Scientist: The target is an integrase catalytic domain-containing protein from Austropuccinia psidii MF-1: MNDEWLCQSCSLAKSKHSPLRTESSQIVNAPGNVVVMDLMGPFPVSMDKKMYALLVQDHHSSLTTFYPLKAKSEAAGFIIEWINKFNNLTNYTVRRLQSDNGGEFSSQRLKEYLDSKGIIHEWTIPYEHHQARKIERTNRMIAEAARSMLVDSLLSVELWPYAFRQAVWVFNRVLHGTSILTPYQQVTGRTPDLTPLKVFG

The starting minibinder is: MSKEEEVELELAELNKKYQKKVRELIQKFNEVMEKIKKEGKLSKKGKQALENVFKQPEKADKEYVRKSREINAKL

Computed backbone of the complex, before any changes:
């Protein structure tokens, strides 16, 4: 029986987030300047044998990308893929990458890649607490939305990666906070404000 | 009209078309999930339907980015 993820998601969804209003004048002045990573799991094993969720977030825009992983060691490859896509598909370039000092973020492969691109890797949970709180808040929102999708539809938890993919896709295309642009709009070009979208129907 | 104003109008029209497509794709995803719910399990057909639903968002996103870049390049 593998209900631990569902119970954990309920607990995370009910946890009180600090009411701390983080000062928004910190130096995060364009997409790509600060990119934050977090890894969640283990989750129940999916249909495609995935157990972890890697989330990568551009701090300025809140643009979030999800990678389901079989093992934590896969994180480096997907982070490199993400950086290459971001730099190639947007008008922006990644400058700083922030993570905790977990082993999945400490690989030599990742270090060499970041050095070759001049990207600063900051080991930042102690250093950049409010930026880490934003991705944690996003992770809770995504996990809660995905869990609600599966539970309300009586779907197998083995489908959790599909629920996450949908939740992240929608997250990037709705407005958050006081922003007049969605996360997706902020990184893909100048566009008018998007009409709010229904989340999960 | 200035070149900047012309570009902004083109981006607004692109965004309207994109948002309509986004709403359609969300609806398609919900329809697939409802069919899976009615079956009570994930069949091979259901799995293929889910994968097909996710291919359309990727295509729409790539087209939006490509067109947005072309329009912005006029500046």
């Amino acid at each position: 029986m593998n209900d631990e993820w569902l119970c954990q998601s309920c607990s995370l969804a009910k946890s009180k987030h600090s009411p701390l209003r983080t000062e928004s004048s910190q130096i995060v002045n364009a997409p790509g300047n600060v990119v934050v990573m977090d890894l969640m799991g283990p989750f129940p094993v999916s249909m495609d044998k995935k157990m972890y969720a890697l989330l990568v977030q551009d701090h300025h825009s809140s643009l979030t990308t999800f990678y389901p992983l079989k093992a934590k060691s896969e994180a480096a490859g997907f982070i490199i893929e993400w950086i290459n896509k971001f730099n190639n598909l947007t008008n922006y370039t990644v400058r700083r990458l922030q993570s905790d000092n977990g082993g999945e973020f400490s690989s030599q492969r990742l270090k060499e890649y970041l050095d070759s691109k001049g990207i600063i890797h900051e080991w930042t949970i102690p250093y950049e607490h409010h930026q880490a709180r934003k991705i944690e808040r996003t992770n809770r929102m995504i996990a809660e939305a995905a869990r609600s999708m599966l539970v309300d539809s009586l779907l197998s938890v083995e489908l959790w990666p599909y629920a996450f993919r949908q939740a992240v896709w929608v997250f990037n295309r709705v407005l958050h906070g006081t922003s007049i642009l969605t996360p997706y709009q902020q990184v893909t070009g100048r566009t008018p404000d998007l009409t709010p979208l229904k989340v999960f129907g | 009209m200035s070149k900047e104003e012309e570009v902004e109008l083109e981006l607004a029209e692109l965004n309207k078309k994109y948002q309509k497509k986004v709403r359609e794709l969300i609806q398609k995803f919900n329809e697939v999930m409802e069919k899976i719910k009615k079956e009570g399990k994930l069949s091979k057909k259901g799995k293929q339907a889910l994968e097909n639903v996710f291919k359309q968002p990727e295509k729409a996103d790539k087209e939006y980015v490509r067109k947005s870049r072309e329009i912005n390049a006029k500046l």

Colleague: Every structure and effect on binding here is a computational prediction, not a measurement.

Scientist: Is predicted binding lost with the binder edit F29→L?

Colleague: Yes, it declines. F29, in the binder's first helix, rests against target M149 and Q166. Leucine gives no reliable pose, perhaps because it cannot fill the ring's space. The start remains the running best.

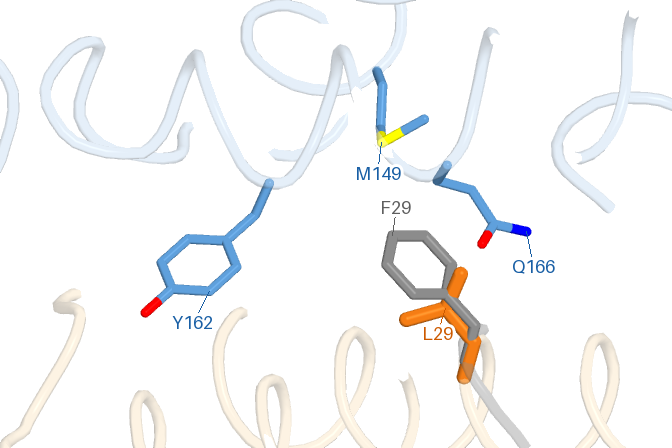
F29→L overlaid on the earlier pose, with the old side chain gray, the new orange, and target M149, Y162 and Q166 blue. Here and below, any dashes link polar atoms that lie close in one sampled model; the text counts only contacts that most of the models share.

Scientist: With I26→F and K47→A, would you expect a stronger or weaker binder?

Colleague: Weaker, as modelled, with no dependable pose. Binder I26 touches target W169 and V170, while K47, in the second helix, pairs with target D48. Either crowding or the missing charge could be responsible.

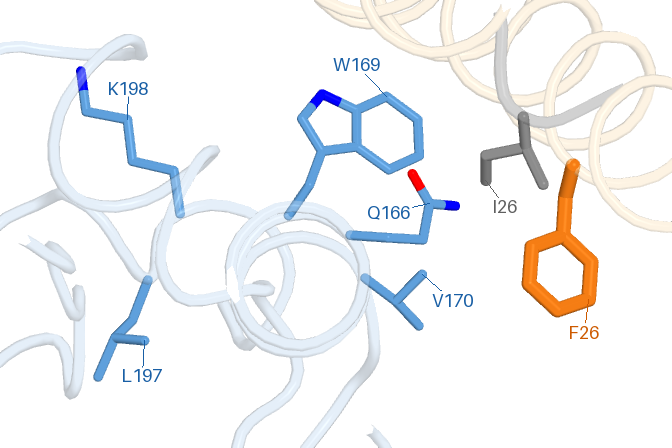
I26→F beside target Q166, W169 and V170.

Scientist: Is it true that Y64→W would leave predicted binding unaffected?

Colleague: No, it rises sharply, making this the running best. In the second helix, tyrosine meets target Y184 and T188; tryptophan reaches R173, T182, Y184 and Q185. The binder shifts, trading contacts with target R190 for I180 and L181. The broader ring plausibly covers more surface in this pose.

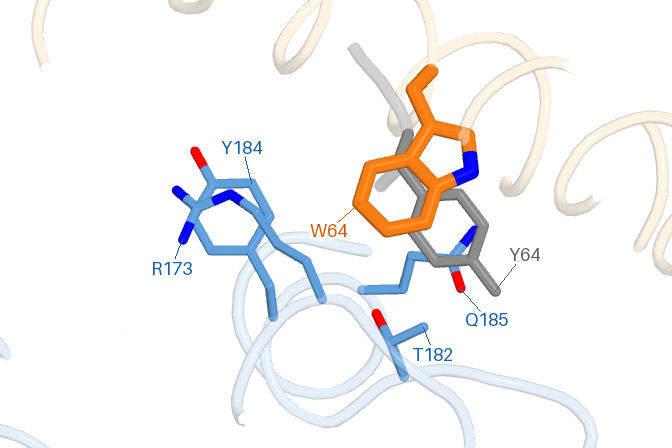
Y64→W near target R173, T182, Y184 and Q185, with the old binder overlaid on the new pose.

Scientist: Does S68→K cost any predicted binding?

Colleague: Yes, a great deal. Binder S68, a turn beyond W64, hydrogen-bonds to target Q185, whereas lysine only grazes G189. The binder also moves, losing contacts with target I180 and L181. Which change matters most is unclear.

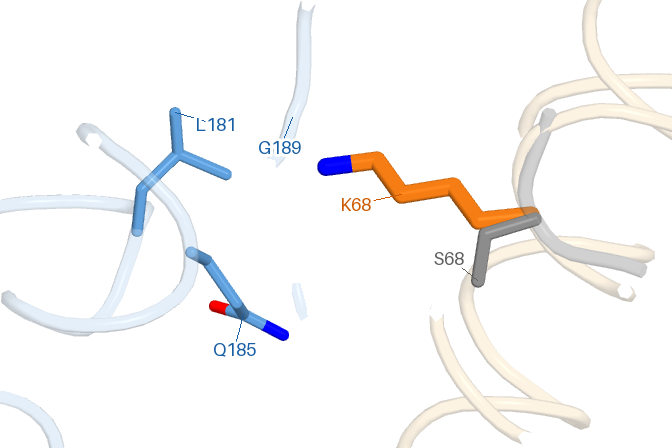
S68→K near target L181, Q185 and G189, with the old binder overlaid on the new pose.

Scientist: Would L11→F with D61→M make a stronger or weaker binder?

Colleague: Much weaker, by prediction, and its placement is uncertain. Binder L11 touches target L181, and binder D61 forms a salt bridge with target R173. Methionine cannot keep that charge pair, though the bulkier phenylalanine may also hurt.

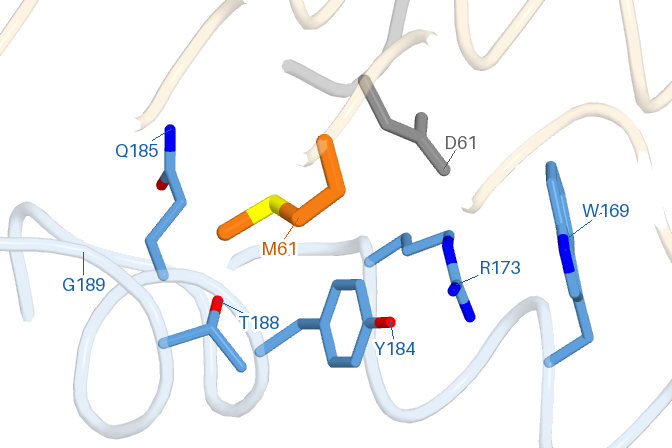
D61→M beside target W169, R173 and Y184.

Scientist: Would F54→Y and V65→I leave binding unaffected?

Colleague: No, predicted binding drops steeply. Binder F54 lies against target R165, Q166 and W169. Tyrosine keeps only R165 of these, while touching Y162 and hydrogen-bonding to its backbone. Further along the second helix, isoleucine keeps valine's contact with target T188 but loses Y184. The pose shifts, possibly to accommodate the added bulk.

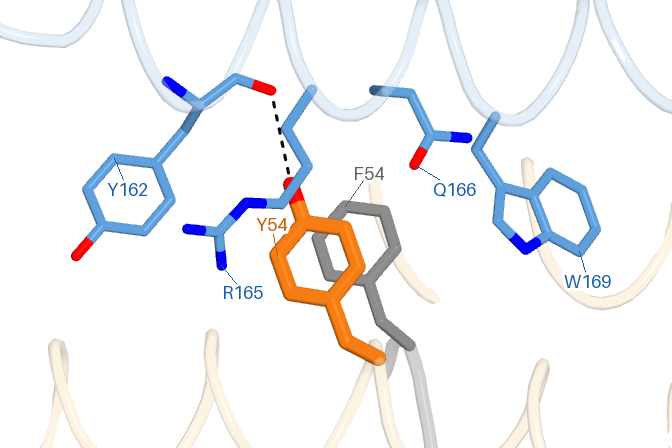
F54→Y among target Y162, R165, Q166 and W169.

Scientist: Is binding lost with D61→K and R69→K?

Colleague: Yes, heavily in the prediction, and no trustworthy pose emerges. Binder R69 touches target G189, and lysine preserves its charge. At binder position 61, however, a positive charge replaces the partner of target R173. Repulsion is plausible, though neither edit is isolated.

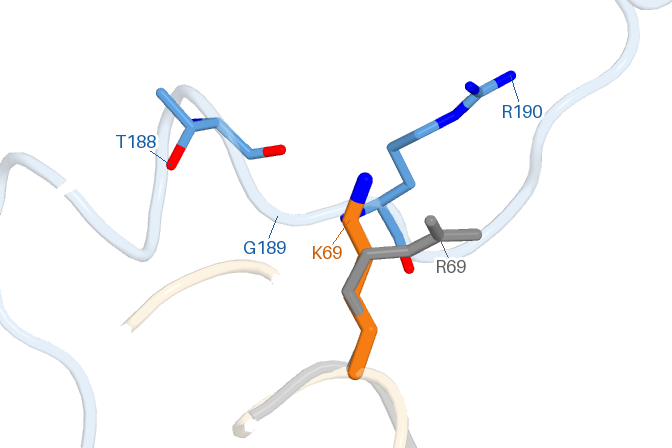
R69→K overlaid on the earlier pose, near target T188, G189 and R190.

Scientist: If E51→W and S68→E were made, would you call the result stronger or weaker?

Colleague: Far weaker, as computed. These second-helix edits remove E51's salt bridge to target R165 and replace the serine bonded to target Q185. Without a credible pose, the blame cannot be divided.

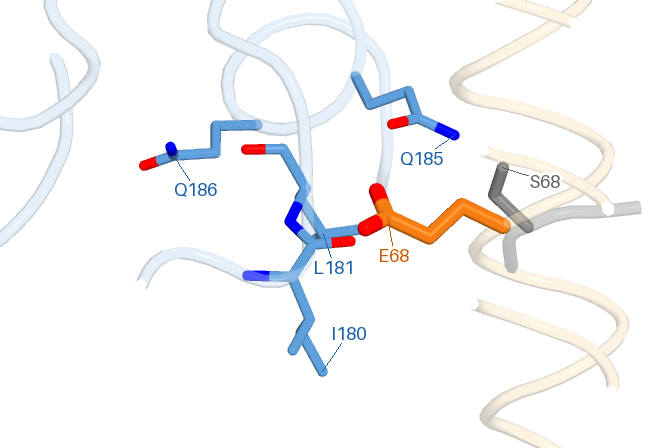
S68→E overlaid on the earlier pose, near target L181, Q185 and Q186.

Scientist: Is it true that L42→H would make no difference?

Colleague: No, modelled binding falls sharply. L42, in the binder's loop, nestles against target M47 and Y162. Histidine instead hydrogen-bonds to target E158, and the binder shifts. The polar bond seems a poor substitute for hydrophobic packing.

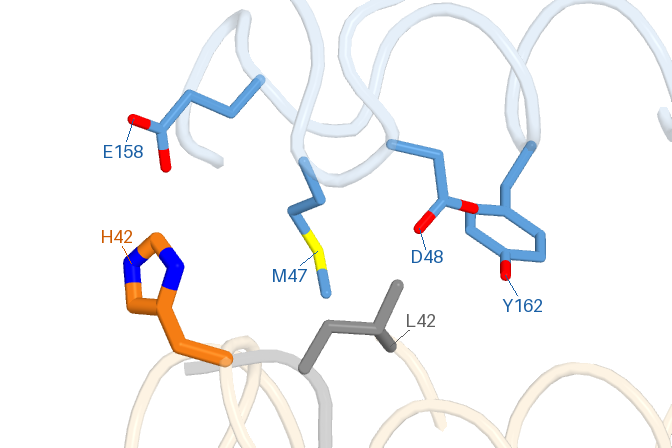
L42→H near target M47, E158 and Y162.

Scientist: Is binding lost with I26→T and N72→Q?

Colleague: No, predicted binding improves, and both join W64 in the running best. Threonine trades isoleucine's contact with target V170 for a hydrogen bond to Q166. Binder N72 has no steady partner, but the longer glutamine reaches target L181. Binder K37 also gains a bond to the backbone of target M149. Either edit could be responsible.

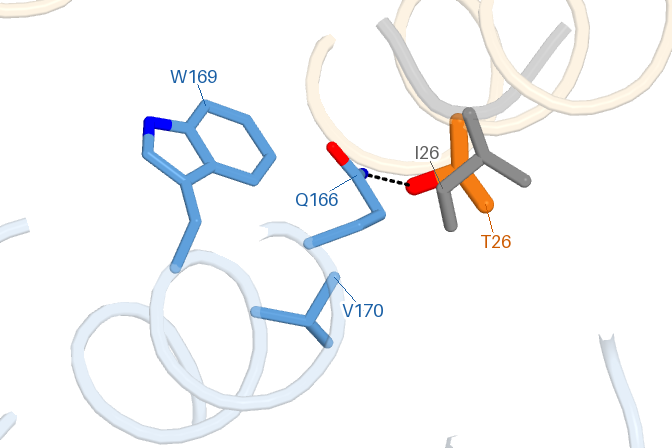
I26→T beside target Q166, W169 and V170.

Scientist: Would V22→K give a stronger or weaker binder?

Colleague: Much weaker, as modelled. This first-helix valine sits against target W169 and V170. Lysine keeps W169 but swaps V170 for V174, and binder K37 loses its new bond. A long, charged side chain probably suits this hydrophobic patch poorly.

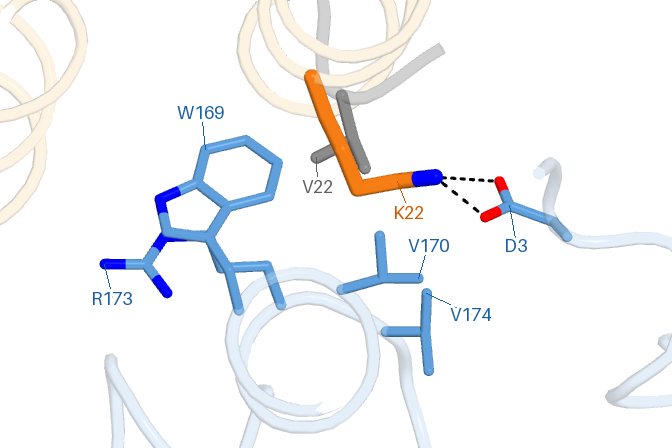
V22→K near target W169, V170 and V174.

Scientist: Would P57→Q with S68→K leave binding unchanged?

Colleague: No, predicted binding rises, and both edits enter the running best. In the second helix, glutamine keeps proline's contact with target W169 and adds a hydrogen bond to Q166. Lysine gives up serine's bond to target Q185 and just brushes T188 and G189. The pose shifts, and binder Y18 bonds to target R173.

S68→K alone fares badly in the earlier design, so Q57 may be compensating, but the background now differs too.

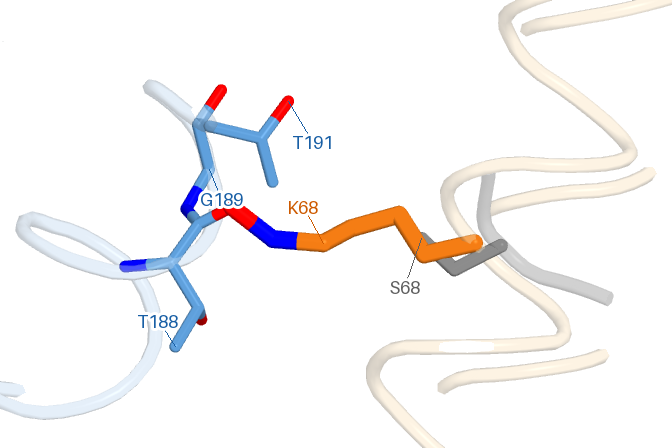
S68→K near target T188, G189 and T191, with the old binder overlaid on the new pose.

Scientist: Is binding lost with Y18→F and W64→F?

Colleague: No, it's predicted to hold, so the running best stands. In the first helix, F18 loses the hydrogen bond to target R173 but still lies against R173 and Y184. Binder F64 touches target Y184, as tryptophan now does. The hydroxyl and larger ring both look dispensable here.

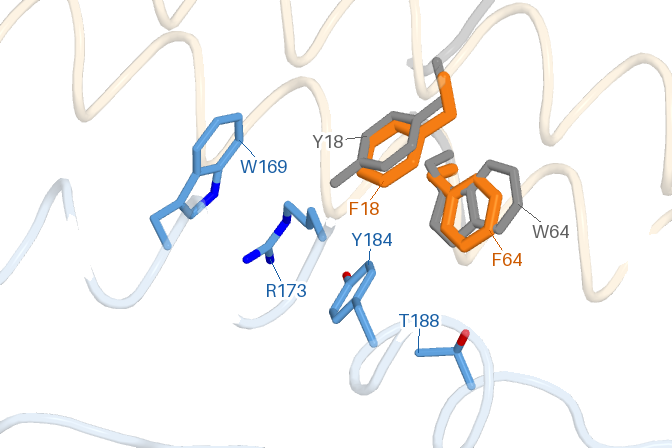
Y18→F and W64→F near target R173 and Y184.

Scientist: With L25→E, would you expect stronger or weaker binding?

Colleague: Neither; the prediction is comparable, and the edit isn't kept. Both side chains lean on target W169 from the first helix. Glutamate's carbon stem may supply that contact while its charge stays in water.

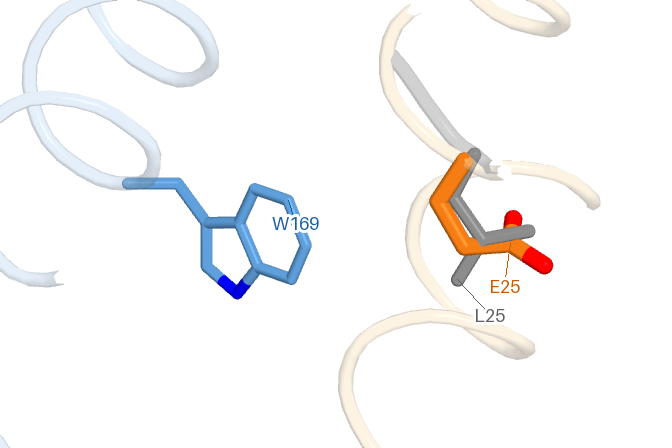
L25→E beside target W169.

Scientist: Is it true that E58→Q and W64→Y would leave predicted binding unaffected?

Colleague: Yes, essentially, and neither is carried forward. Binder E58's salt bridge with target R165 dwindles to a glancing contact, while tyrosine still meets target Y184. Binder Q72 gains contacts with target R190, which might offset a small loss.

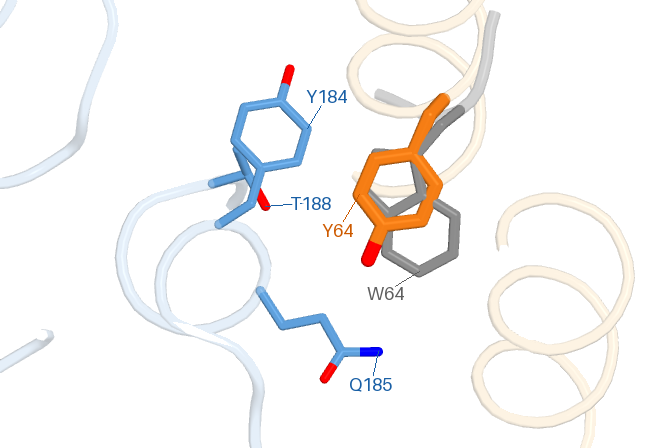
W64→Y near target Y184, Q185 and T188.

Scientist: Does E58→Y alone cost binding?

Colleague: No, modelled binding is preserved, and the running best stays. Tyrosine finds no lasting contact, suggesting that this second-helix salt bridge to target R165 adds little.

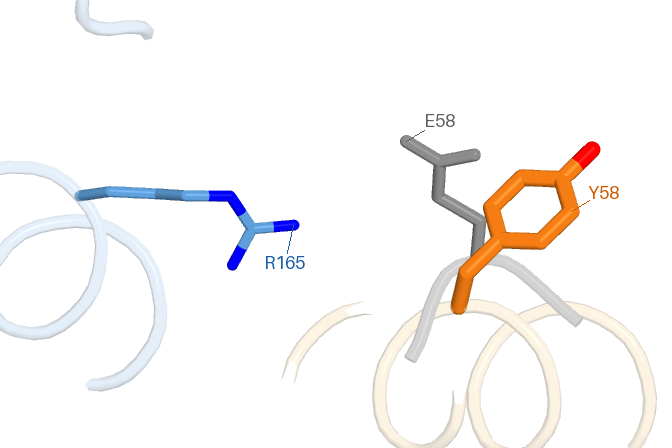
E58→Y beside target R165.

Scientist: Would K37→E and L50→E make the binder stronger or weaker?

Colleague: Far weaker, by prediction. K37, late in the first helix, hydrogen-bonds to the backbone of target M149 and V151. Glutamate cannot donate those bonds and only skims target L154 and L155. Binder E50 keeps leucine's contact with target Y162 and adds a salt bridge to R165. Binder M33 and I36 both lose target L159. Losing the lysine is a likely cause, but it isn't isolated.

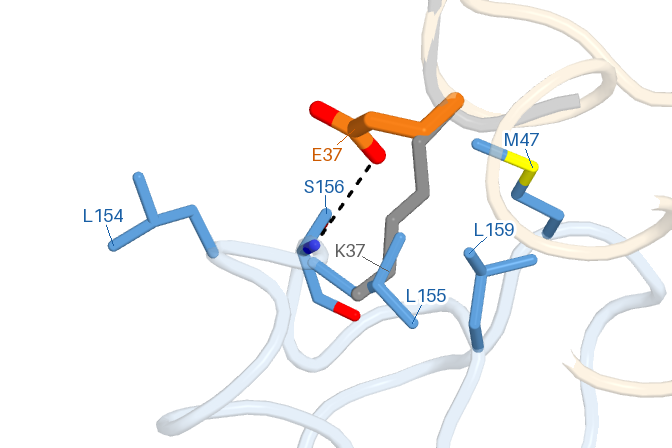
K37→E near target L154, L155 and L159, with the old binder overlaid on the new pose.

Scientist: Would W64→Q leave binding unaffected?

Colleague: Yes, essentially, as computed, so W64 stays. Glutamine scarcely reaches target Y184, but binder D61 gains a backbone hydrogen bond with that residue, and binder K68 settles against target G189. Tryptophan's early advantage apparently depends on the pose and surrounding sequence.

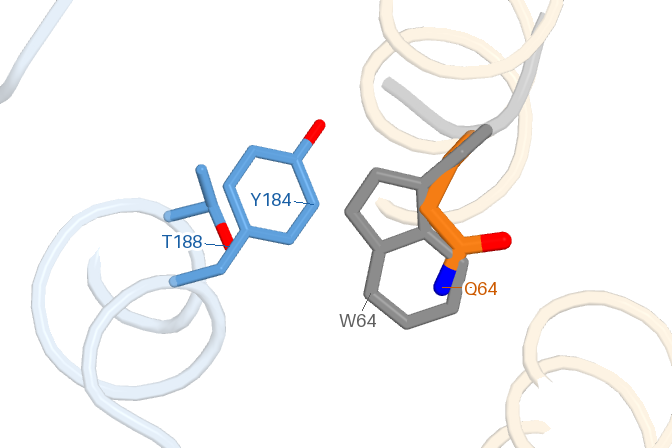
W64→Q near target Y184 and T188.

Scientist: Which design is best overall?

Colleague: The one carrying I26→T, P57→Q, Y64→W, S68→K and N72→Q, confidently modelled and predicted to bind far better than the start: MSKEEEVELELAELNKKYQKKVRELTQKFNEVMEKIKKEGKLSKKGKQALENVFKQQEKADKEWVRKKREIQAKL

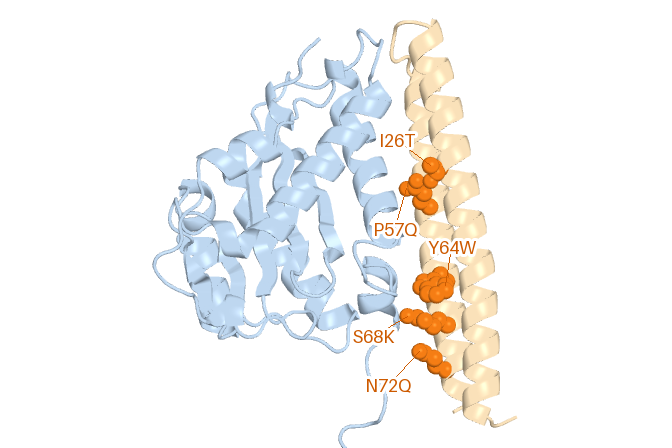
The final complex, with the target pale blue, the binder pale orange and the changed side chains as orange spheres.

Scientist: What does this target want from a binder?

Colleague: The predictions favor hydrophobic side chains at binder positions 22, 29 and 42: valine against target W169, phenylalanine against M149, and leucine against M47 and L159. They also favor neutral polar groups, binder T26 and Q57, bonding to target Q166. Binder K37 donates bonds to the target backbone, F54 covers target Y162 and R165, and acidic D61 pairs with target R173. The evidence for those last five comes from paired edits.

The predictions argue against lysine at binder position 22, leucine at 29 and histidine at 42, and less directly against reversing the charge at 37 or removing the acid at 61. Positions 18, 25, 58 and 64 tolerate the replacements tried in the final design, but as 64 and 68 suggest, an edit's value needs reassessing whenever the pose moves.